Changing a minibinder against a sulfocyanin-like domain

A histidine, able both to form hydrogen bonds and to pack against other rings, sits in a short helix at a site made mostly of loops. The site belongs to the target, a sulfocyanin-like C-terminal domain-containing protein from an Actinomycetes bacterium, and the binder is a helical miniprotein of 71 residues. All structures and binding effects here are model predictions, and experiments might show something different.

Target sequence: MRRAACSLLAAALGTAVTASTSFSAPPGRSWLSWNTARRTASLELVAGYNGANNGFNFDGYGRGQLLVRVPLGWRVVVTCRNAASRRHSCAIVRGPQTVVSAFPGATTTSPTLGLRPGQTARFMFKASRAGSYRIACLVPGHEDARMWDVLVVGGVKRPSISERTGF

Starting binder sequence: MDVEALSDEELRRYARKSREFLRKHGISTDGDAYNVARAAYAAPPGEDKDYNDQVDDAYQLDVELKRRARQ

Backbone model:
Amino acid sequence: MRRAACSLLAAALGTAVTASTSFSAPPGRSWLSWNTARRTASLELVAGYNGANNGFNFDGYGRGQLLVRVPLGWRVVVTCRNAASRRHSCAIVRGPQTVVSAFPGATTTSPTLGLRPGQTARFMFKASRAGSYRIACLVPGHEDARMWDVLVVGGVKRPSISERTGF
Amino acid sequence: MDVEALSDEELRRYARKSREFLRKHGISTDGDAYNVARAAYAAPPGEDKDYNDQVDDAYQLDVELKRRARQ
């Protein structure tokens, strides 16, 4: 039995690779893709994707439960779609309760008014400063309702997306 | 709610009703619309979806009302 497992070392190695993805795997739908040669990460954010956190979510996550990591110096393209009946925005900010983006261009237009239901907007920024940032809706009160998640810049060679539990 | 699609009369009526809603919940409607909406979210009567939806409506209505007043 143990000796038969040794003959499956290739499968066990594949299992080891699978084990590394079990905690970093996207939550059932790919919200993140990237091109290493172009040093570009593409992130889809669907505001109000479902009923999680009373609808105050991106991709079904609020309360800091989505973690996106990108390498320092990479370009990040964000597609923000409002799937809710209320207005929402997408912004990258340094901390709570600011309406100023952490990077030039890192919000939807008029982020305190937000996108109309069904509206999509796209923005791009360079992840030029390492650190931890919020992915937040800047419509007043929505961040207080915990409509925010986490972007980490730096400390990785390739982008990743994962769910944080117990946050 | 699509506040830009409202007639002037509907907008005034809905904005008045939304201010009354905020006052019934102890929220001052004096001052900047952004600050009023944030104050309402920071001290909600509970995690009630209908409450939050009405605060959102109140904000959007007030901003649109003031936008038209500048035209």
């Amino acid at each position: 039995m143990r000796r038969a497992a040794c003959s499956l070392l290739a499968a066990a190695l594949g299992t080891a690779v699978t084990a590394s993805t079990s905690f970093s795997a996207p939550p059932g739908r790919s919200w993140l893709s990237w091109n290493t040669a172009r040093r570009t990460a593409s992130l889809e954010l669907v505001a109000g994707y479902n009923g999680a956190n009373n609808g105050f979510n991106f991709d079904g996550y609020g309360r800091g439960q989505l973690l996106v990591r990108v390498p320092l110096g990479w370009r990040v393209v964000v597609t923000c779609r409002n799937a809710a009946s209320r207005r929402h925005s997408c912004a990258i900010v340094r901390g709570p309760q600011t309406v100023v983006s952490a990077f030039p261009g890192a919000t939807t237009t008029s982020p305190t008014l937000g996108l109309r239901p069904g509206q999509t907007a796209r923005f791009m920024f360079k992840a030029s400063r390492a650190g931890s940032y919020r992915i937040a809706c800047l419509v007043p009160g929505h961040e207080d309702a915990r409509m925010w998640d986490v972007l980490v810049v730096g400390g990785v060679k390739r982008p990743s997306i994962s769910e944080r539990t117990g946050f | 709610m699509d506040v830009e699609a409202l007639s002037d009369e509907e907008l005034r009526r809905y904005a008045r009703k939304s201010r009354e809603f905020l006052r019934k919940h102890g929220i001052s409607t004096d001052g900047d619309a952004y600050n009023v909406a944030r104050a309402a979210y920071a001290a909600p009567p509970g995690e009630d979806k209908d409450y939050n939806d009405q605060v959102d409506d109140a904000y959007q209505l007030d901003v649109e009302l003031k936008r038209r007043a500048r035209q």

That histidine is the target's H142. Around it the target presents nonpolar surface at F56, V99, L113 and P140, positive charge at R86, R87 and R116, and negative charge at D144. The binder faces these mainly with its second and third helices. Every change below is in the binder, and each mutant is compared with the baseline, the best design up to that point.

The first mutant combines Y41F, N52I, Q60E and V63Q. Y41, in helix 2, packs against target F56, G141 and H142 and hydrogen bonds to H142. In helix 3, N52 has no steady contact, Q60 rests on target R87 and bonds to the backbone of target L113, and V63 packs against that leucine. The set is expected to hurt badly, and the model cannot place the mutant with confidence. Phenylalanine lacks tyrosine's hydroxyl and glutamate lacks glutamine's donor group, so lost hydrogen bonds may contribute, though no single change can be blamed.

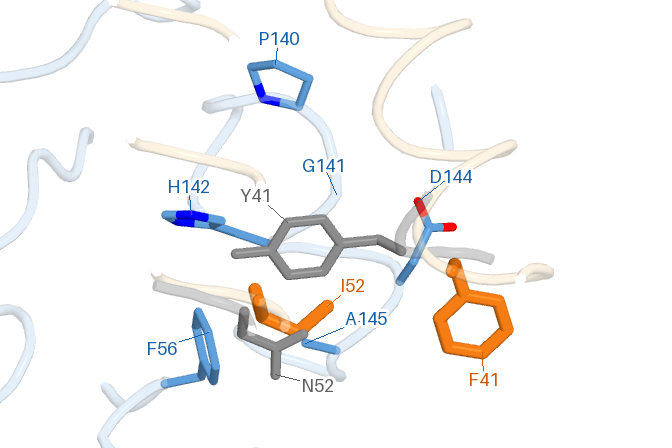
Y41F and N52I laid onto the baseline pose near target F56 and H142, with old side chains gray, new ones orange and target residues blue. These views use one predicted model apiece and draw its polar contacts as dashes; the description keeps to bonds found in a majority of the models.

Next come Y34W, R38H, D53W and Y59W. Y34 lies on target V99, T112 and P140, while Y59 covers T112, L113 and P140 and bonds to the T112 backbone. R38 touches and bonds to target Q97 and forms a salt bridge with target D144, and D53 pairs with target R86. Together the changes are expected to hurt severely. No reliable pose emerges, perhaps because bulky indoles crowd the interface while charge pairs are taken away.

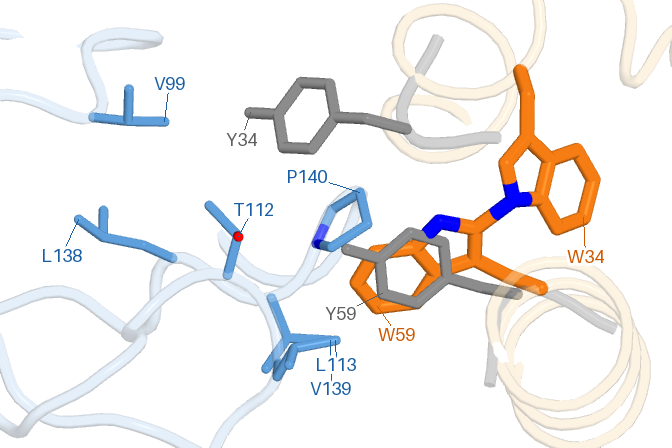
Y59W and Y34W overlaid on the baseline pose beside target V99, T112, L113 and P140.

Y41V, made alone, replaces the ring that meets target F56, G141 and H142 with a short, branched side chain. This is expected to hurt a great deal. Valine touches only G141, and binder R38 gains packing on that glycine while losing it on target Q97. The likely cause is that valine can neither reach F56 and H142 nor offer a hydrogen bond.

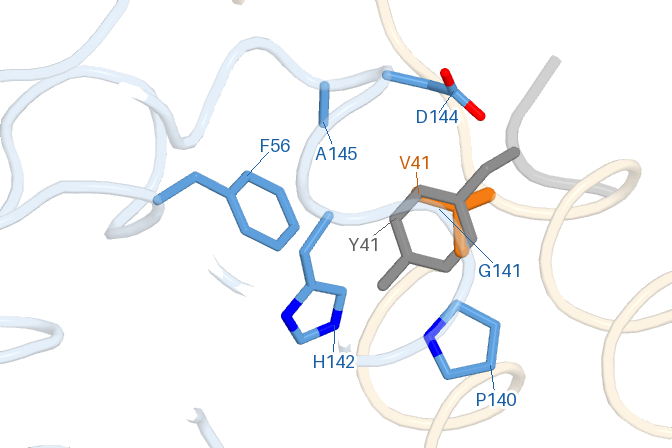
Y41V with target F56, G141 and H142.

Another mutant carries R38L, Y41L, E47K and D53E. R38 and D53 supply the salt bridges to target D144 and R86, Y41 sits against target H142, and the loop residue E47 grazes target N54. The combination is expected to hurt heavily, and its placement is uncertain. Leucine cannot reproduce the polar bonds of arginine or tyrosine, which is one plausible source of the loss.

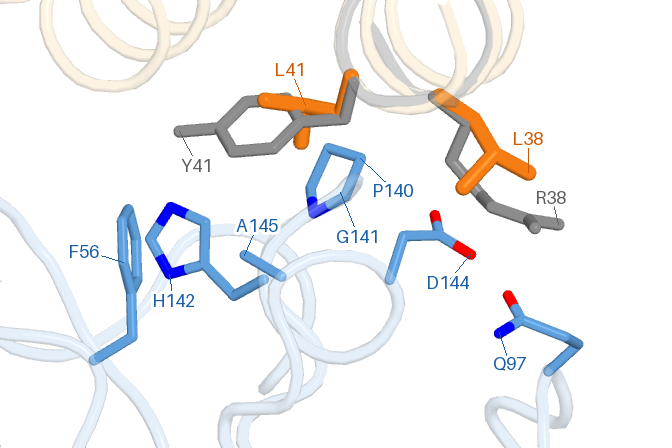
Y41L and R38L superimposed on the baseline pose near target F56, Q97, H142 and D144.

A5S, Y41A, Q60E and V63E are tried together. A5, in a loop near the N-terminus, has no lasting contact, whereas Y41 lies against target F56 and H142, and Q60 and V63 both meet target L113. Taken as a group, they are expected to hurt greatly. The model finds no trustworthy arrangement. Removing the ring at 41 may be enough, given the valine result, and a charge beside a leucine could add to the cost.

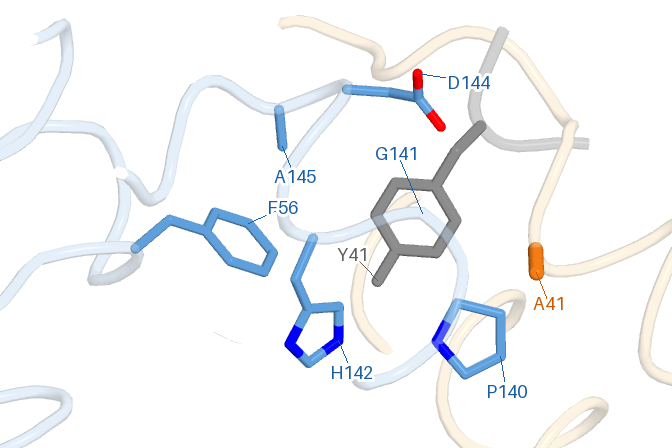
Y41A set onto the baseline pose with target F56, G141 and H142.

Y34L exchanges the helix 2 tyrosine that covers target V99, T112 and P140 for a smaller nonpolar residue. By itself it is expected to hurt badly, leaving no dependable pose. Hydrophobicity alone thus seems insufficient here. A flat aromatic ring often stacks well on proline, and leucine probably cannot span the same surface.

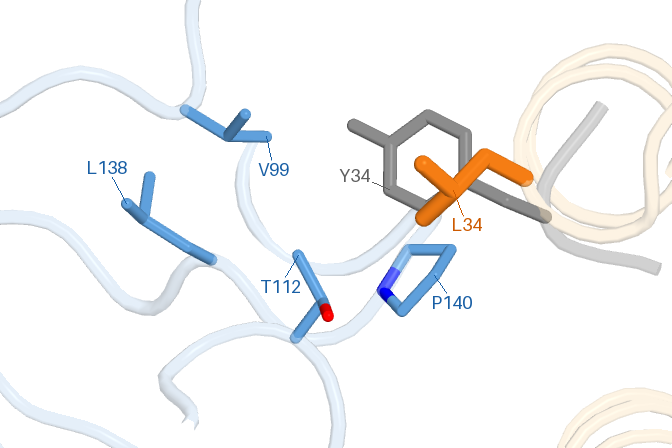
Y34L next to target V99, T112, L138 and P140.

D56Q lengthens and neutralizes the helix 3 aspartate that hydrogen bonds to target H142. The change is expected to hurt substantially. Glutamine still bonds to H142, and binder Q60 gains packing on target L113. However, Y41 loses both its packing on target F56 and its bond to H142, and Y59 loses its bond to the target T112 backbone. The longer side chain seems to keep its own partner at its neighbors' expense, which is why a change should be judged across the whole interface.

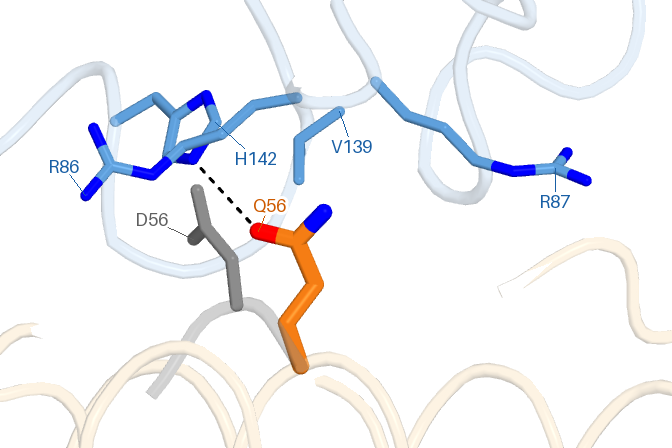
D56Q among target R86, R87, V139 and H142.

Y41W puts a larger aromatic in place of the tyrosine that packs on target F56, G141 and H142 and bonds to the histidine. It is expected to hurt, though less than valine at the same position. Tryptophan keeps those packing partners but bonds to the backbone of target P140 instead of H142, and binder R38 no longer packs on target Q97. A ring apparently preserves much of the fit, while tyrosine's shape and hydroxyl suit it better.

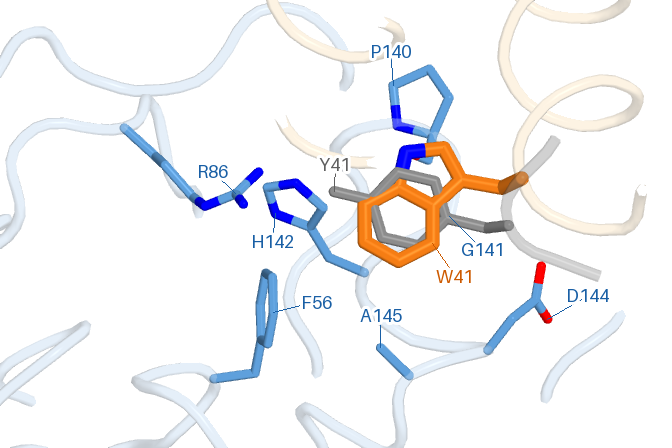
Y41W with target F56, P140, G141 and H142.

The following mutant has D2R, N52G, D57E and Y59R. D2 only brushes target R116, and N52 and D57 have no steady partners, but Y59 lies across target T112, L113 and P140. These changes are expected to hurt sharply, and no convincing complex is predicted. Arginine at 59 would bring charge onto a largely nonpolar patch, and glycine at 52 may loosen helix 3. Their separate effects are unknown.

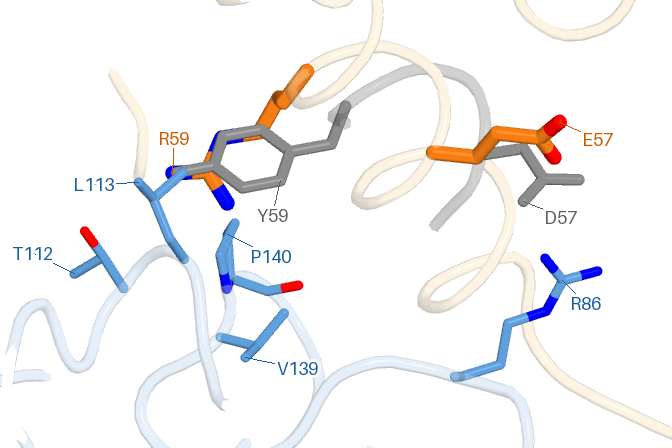
Y59R and D57E laid over the baseline pose near target R86, T112, L113 and P140.

V63A trims the helix 3 valine that packs against target L113. This one is expected to help, and it becomes the new baseline. Alanine makes only slight contact with L113, and Y59 loses its bond to the target T112 backbone, so the contacts do not explain the gain. Alanine favors helices more than valine does, and its small size may let the binder settle differently. In the new baseline Y59 still finds a hydrogen bond to T112, and D56 forms a salt bridge with target R86.

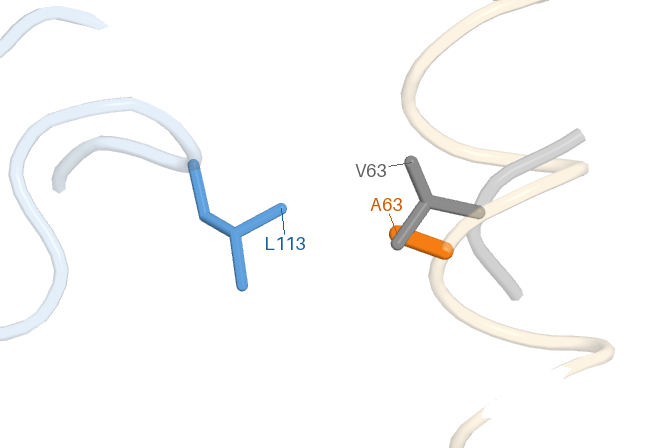
V63A beside target L113.

With A63 in place, Q60G removes the side chain that bonds to the backbone of target L113. A large effect follows: the change is expected to hurt, and the pose becomes uncertain. Glycine cannot make that side-chain bond and also tends to destabilize helices, so either cost could be responsible.

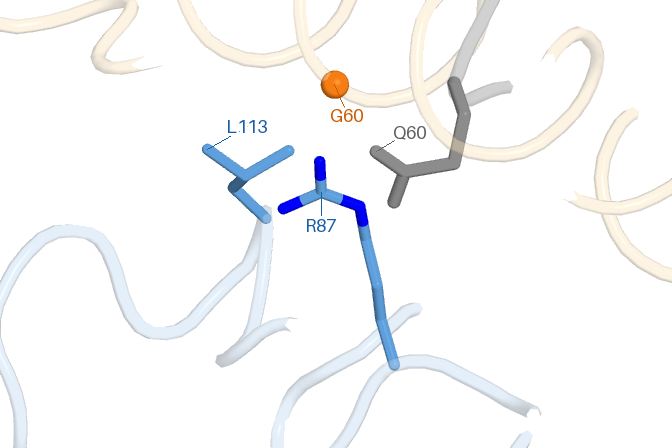
Q60G near target R87 and L113.

D56P replaces the aspartate that now engages both target R86 and H142. It is expected to hurt severely, with no confident placement of the binder. Proline offers neither interaction and probably distorts helix 3. Together with the glutamine result, this suggests that the position favors a short, negatively charged side chain.

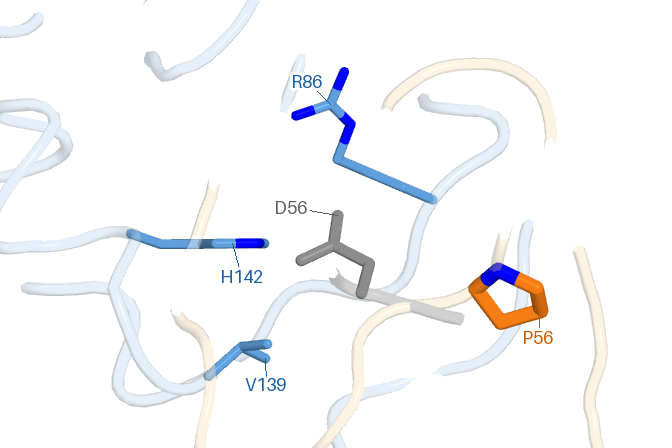
D56P overlaid on the baseline pose with target R86, V139 and H142.

E47W changes a loop glutamate that has no steady target contact in this baseline. The substitution is expected to hurt greatly, and the model cannot settle on a pose. The old contacts give no explanation. A large nonpolar ring might disturb the loop between helices 2 and 3, but that is conjecture.

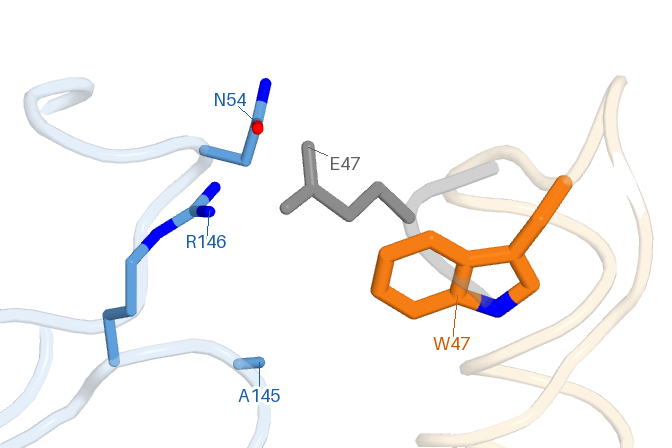
E47W superimposed on the baseline pose near target N54, A145 and R146.

E4A, N52R, D53E and Y59E form the next mutant. E4 pairs with target R116 and D53 with target R86, while N52 lightly touches target F56 and R86. Y59 bonds to target T112 and packs on T112, L113 and P140. The group is expected to hurt heavily and yields no reliable complex. Possible reasons include the missing ring at 59, the lost charge at 4 and a new positive charge near R86.

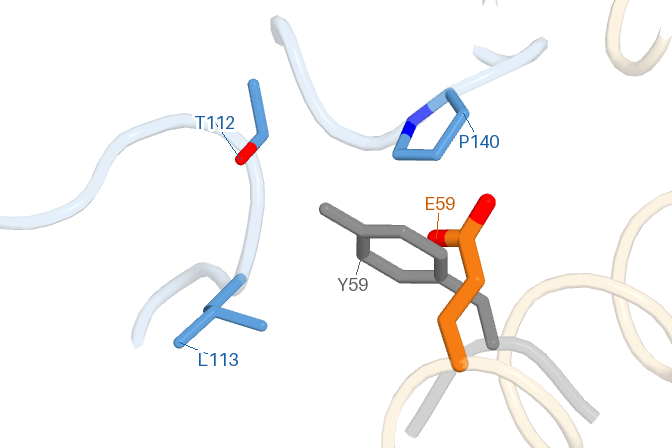
Y59E set onto the baseline pose against target T112, L113 and P140.

D2E, Y41M, D53E and Y59F each keep something of the original chemistry. D2 grazes target R116, D53 pairs with target R86, and Y41 and Y59 pack against the target while bonding to its H142 and T112, respectively. The mutant is expected to hurt badly, and its binding mode is unresolved. Both tyrosine hydroxyls disappear at once, which may matter more than the nonpolar bulk that remains.

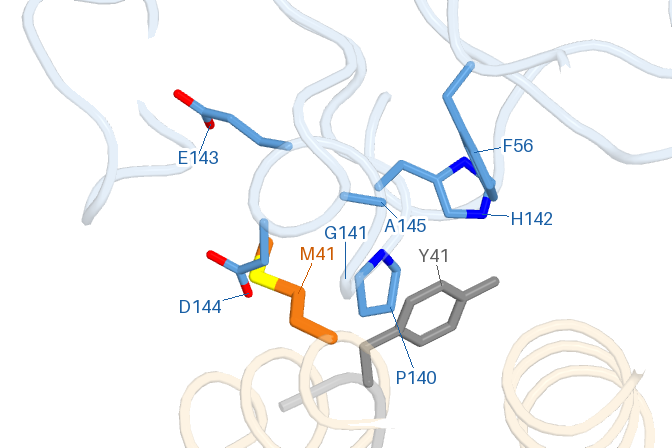
Y41M laid onto the baseline pose near target F56, G141, H142 and A145.

A37S, R38Q, Y59F and Q60E come as a set. A37 and R38 pack on target P140, and R38 also reaches target Q97 and D144. Y59 and Q60 bond to target T112 and the L113 backbone. These four are expected to hurt by a wide margin, again without a trustworthy pose. The changes are modest in shape, but they remove a positive charge and hydrogen bond donors, and those losses may add up.

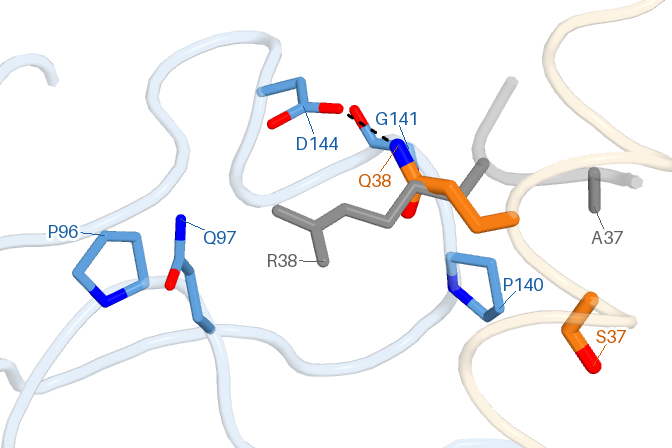
R38Q and A37S with target Q97, P140 and D144.

A further mutant joins Y34L, Y41P, E47L and A63I. Y34 covers target V99, T112 and P140, and Y41 meets target F56, G141 and H142. E47 has no steady partner, and A63 just reaches target L113. The combination is expected to hurt severely and cannot be placed with confidence. Y34L is already costly alone, and proline probably disrupts helix 2, so little can be learned here about positions 47 and 63.

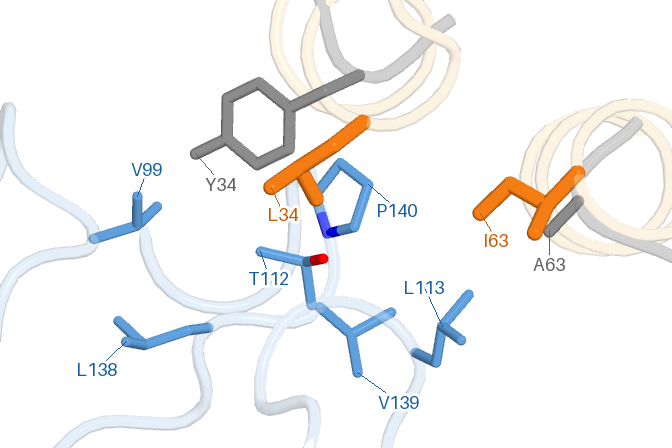
Y34L and A63I overlaid on the baseline pose near target V99, T112, L113 and P140.

E20R, A42R, P44N and D62E alter helix 1, helix 2, the loop after it and helix 3, in that order. None of the old residues has a steady target contact. The set is expected to help greatly, and all four changes join A63 in the baseline. Only R42 gains a lasting contact, packing against target D144. A long, positive side chain plausibly suits that acidic spot, but the other changes could act through the binder's fold or overall charge, and no mutant separates their contributions.

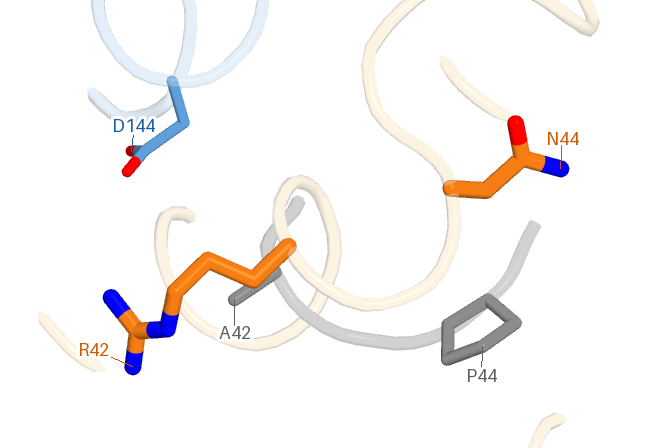
A42R and P44N with target D144.

R42H swaps the arginine that packs on target D144 for a histidine. It is expected to make little difference, and the baseline keeps R42. Histidine also packs on D144 and adds a hydrogen bond to it. Since histidine is usually uncharged at neutral pH, a full positive charge seems unnecessary here, and an extra bond need not improve predicted binding.

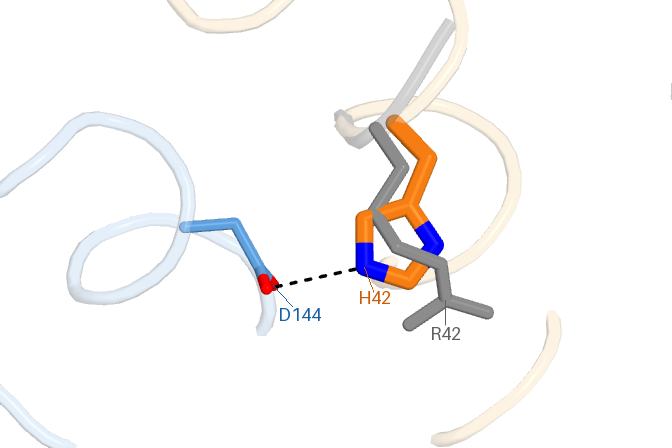
R42H beside target D144.

The best design overall carries E20R, A42R, P44N, D62E and V63A. It is expected to bind far better than the starting design, and its interface is predicted with confidence.

Final binder sequence: MDVEALSDEELRRYARKSRRFLRKHGISTDGDAYNVARAAYRANPGEDKDYNDQVDDAYQLEAELKRRARQ

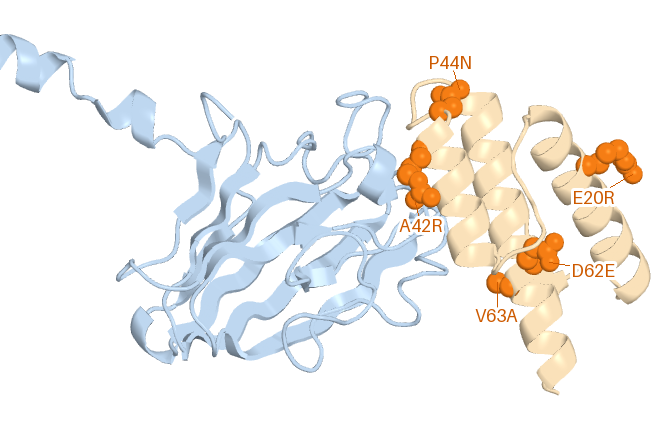
The final complex, with the target pale blue, the binder pale orange and side chains that differ from the start as orange spheres.

For this target, the predictions favor tyrosines at binder positions 34, 41 and 59. Y34 and Y59 share the target surface around T112 and P140, with small A37 also against the proline. Y41 packs on target F56, G141, H142 and A145 and, in the final design, bonds to both H142 and R86. The evidence is most direct at 34 and 41, since Y59 is only changed in combination.

Around these rings, the predictions favor a short acid at 56 for target H142 and R86, and glutamine at 60 for the target L113 backbone. The final design also pairs binder D53 with R86, binder D2 and E4 with target R116, and binder R38 with target Q97 and D144, although none of these is tested alone. Binder K49 remains close to the like charge of R86, and its effect is unexplored. At the edges, alanine is preferred to valine at 63, and arginine and histidine serve about equally at 42.

The predictions argue against replacing the tyrosines with aliphatic residues, enlarging the ring at 41, exchanging D56 for a longer neutral residue, putting glycine or proline at the contact positions of helix 3, or placing tryptophan at 47. They favor keeping the central contacts intact and exploring the positions around them.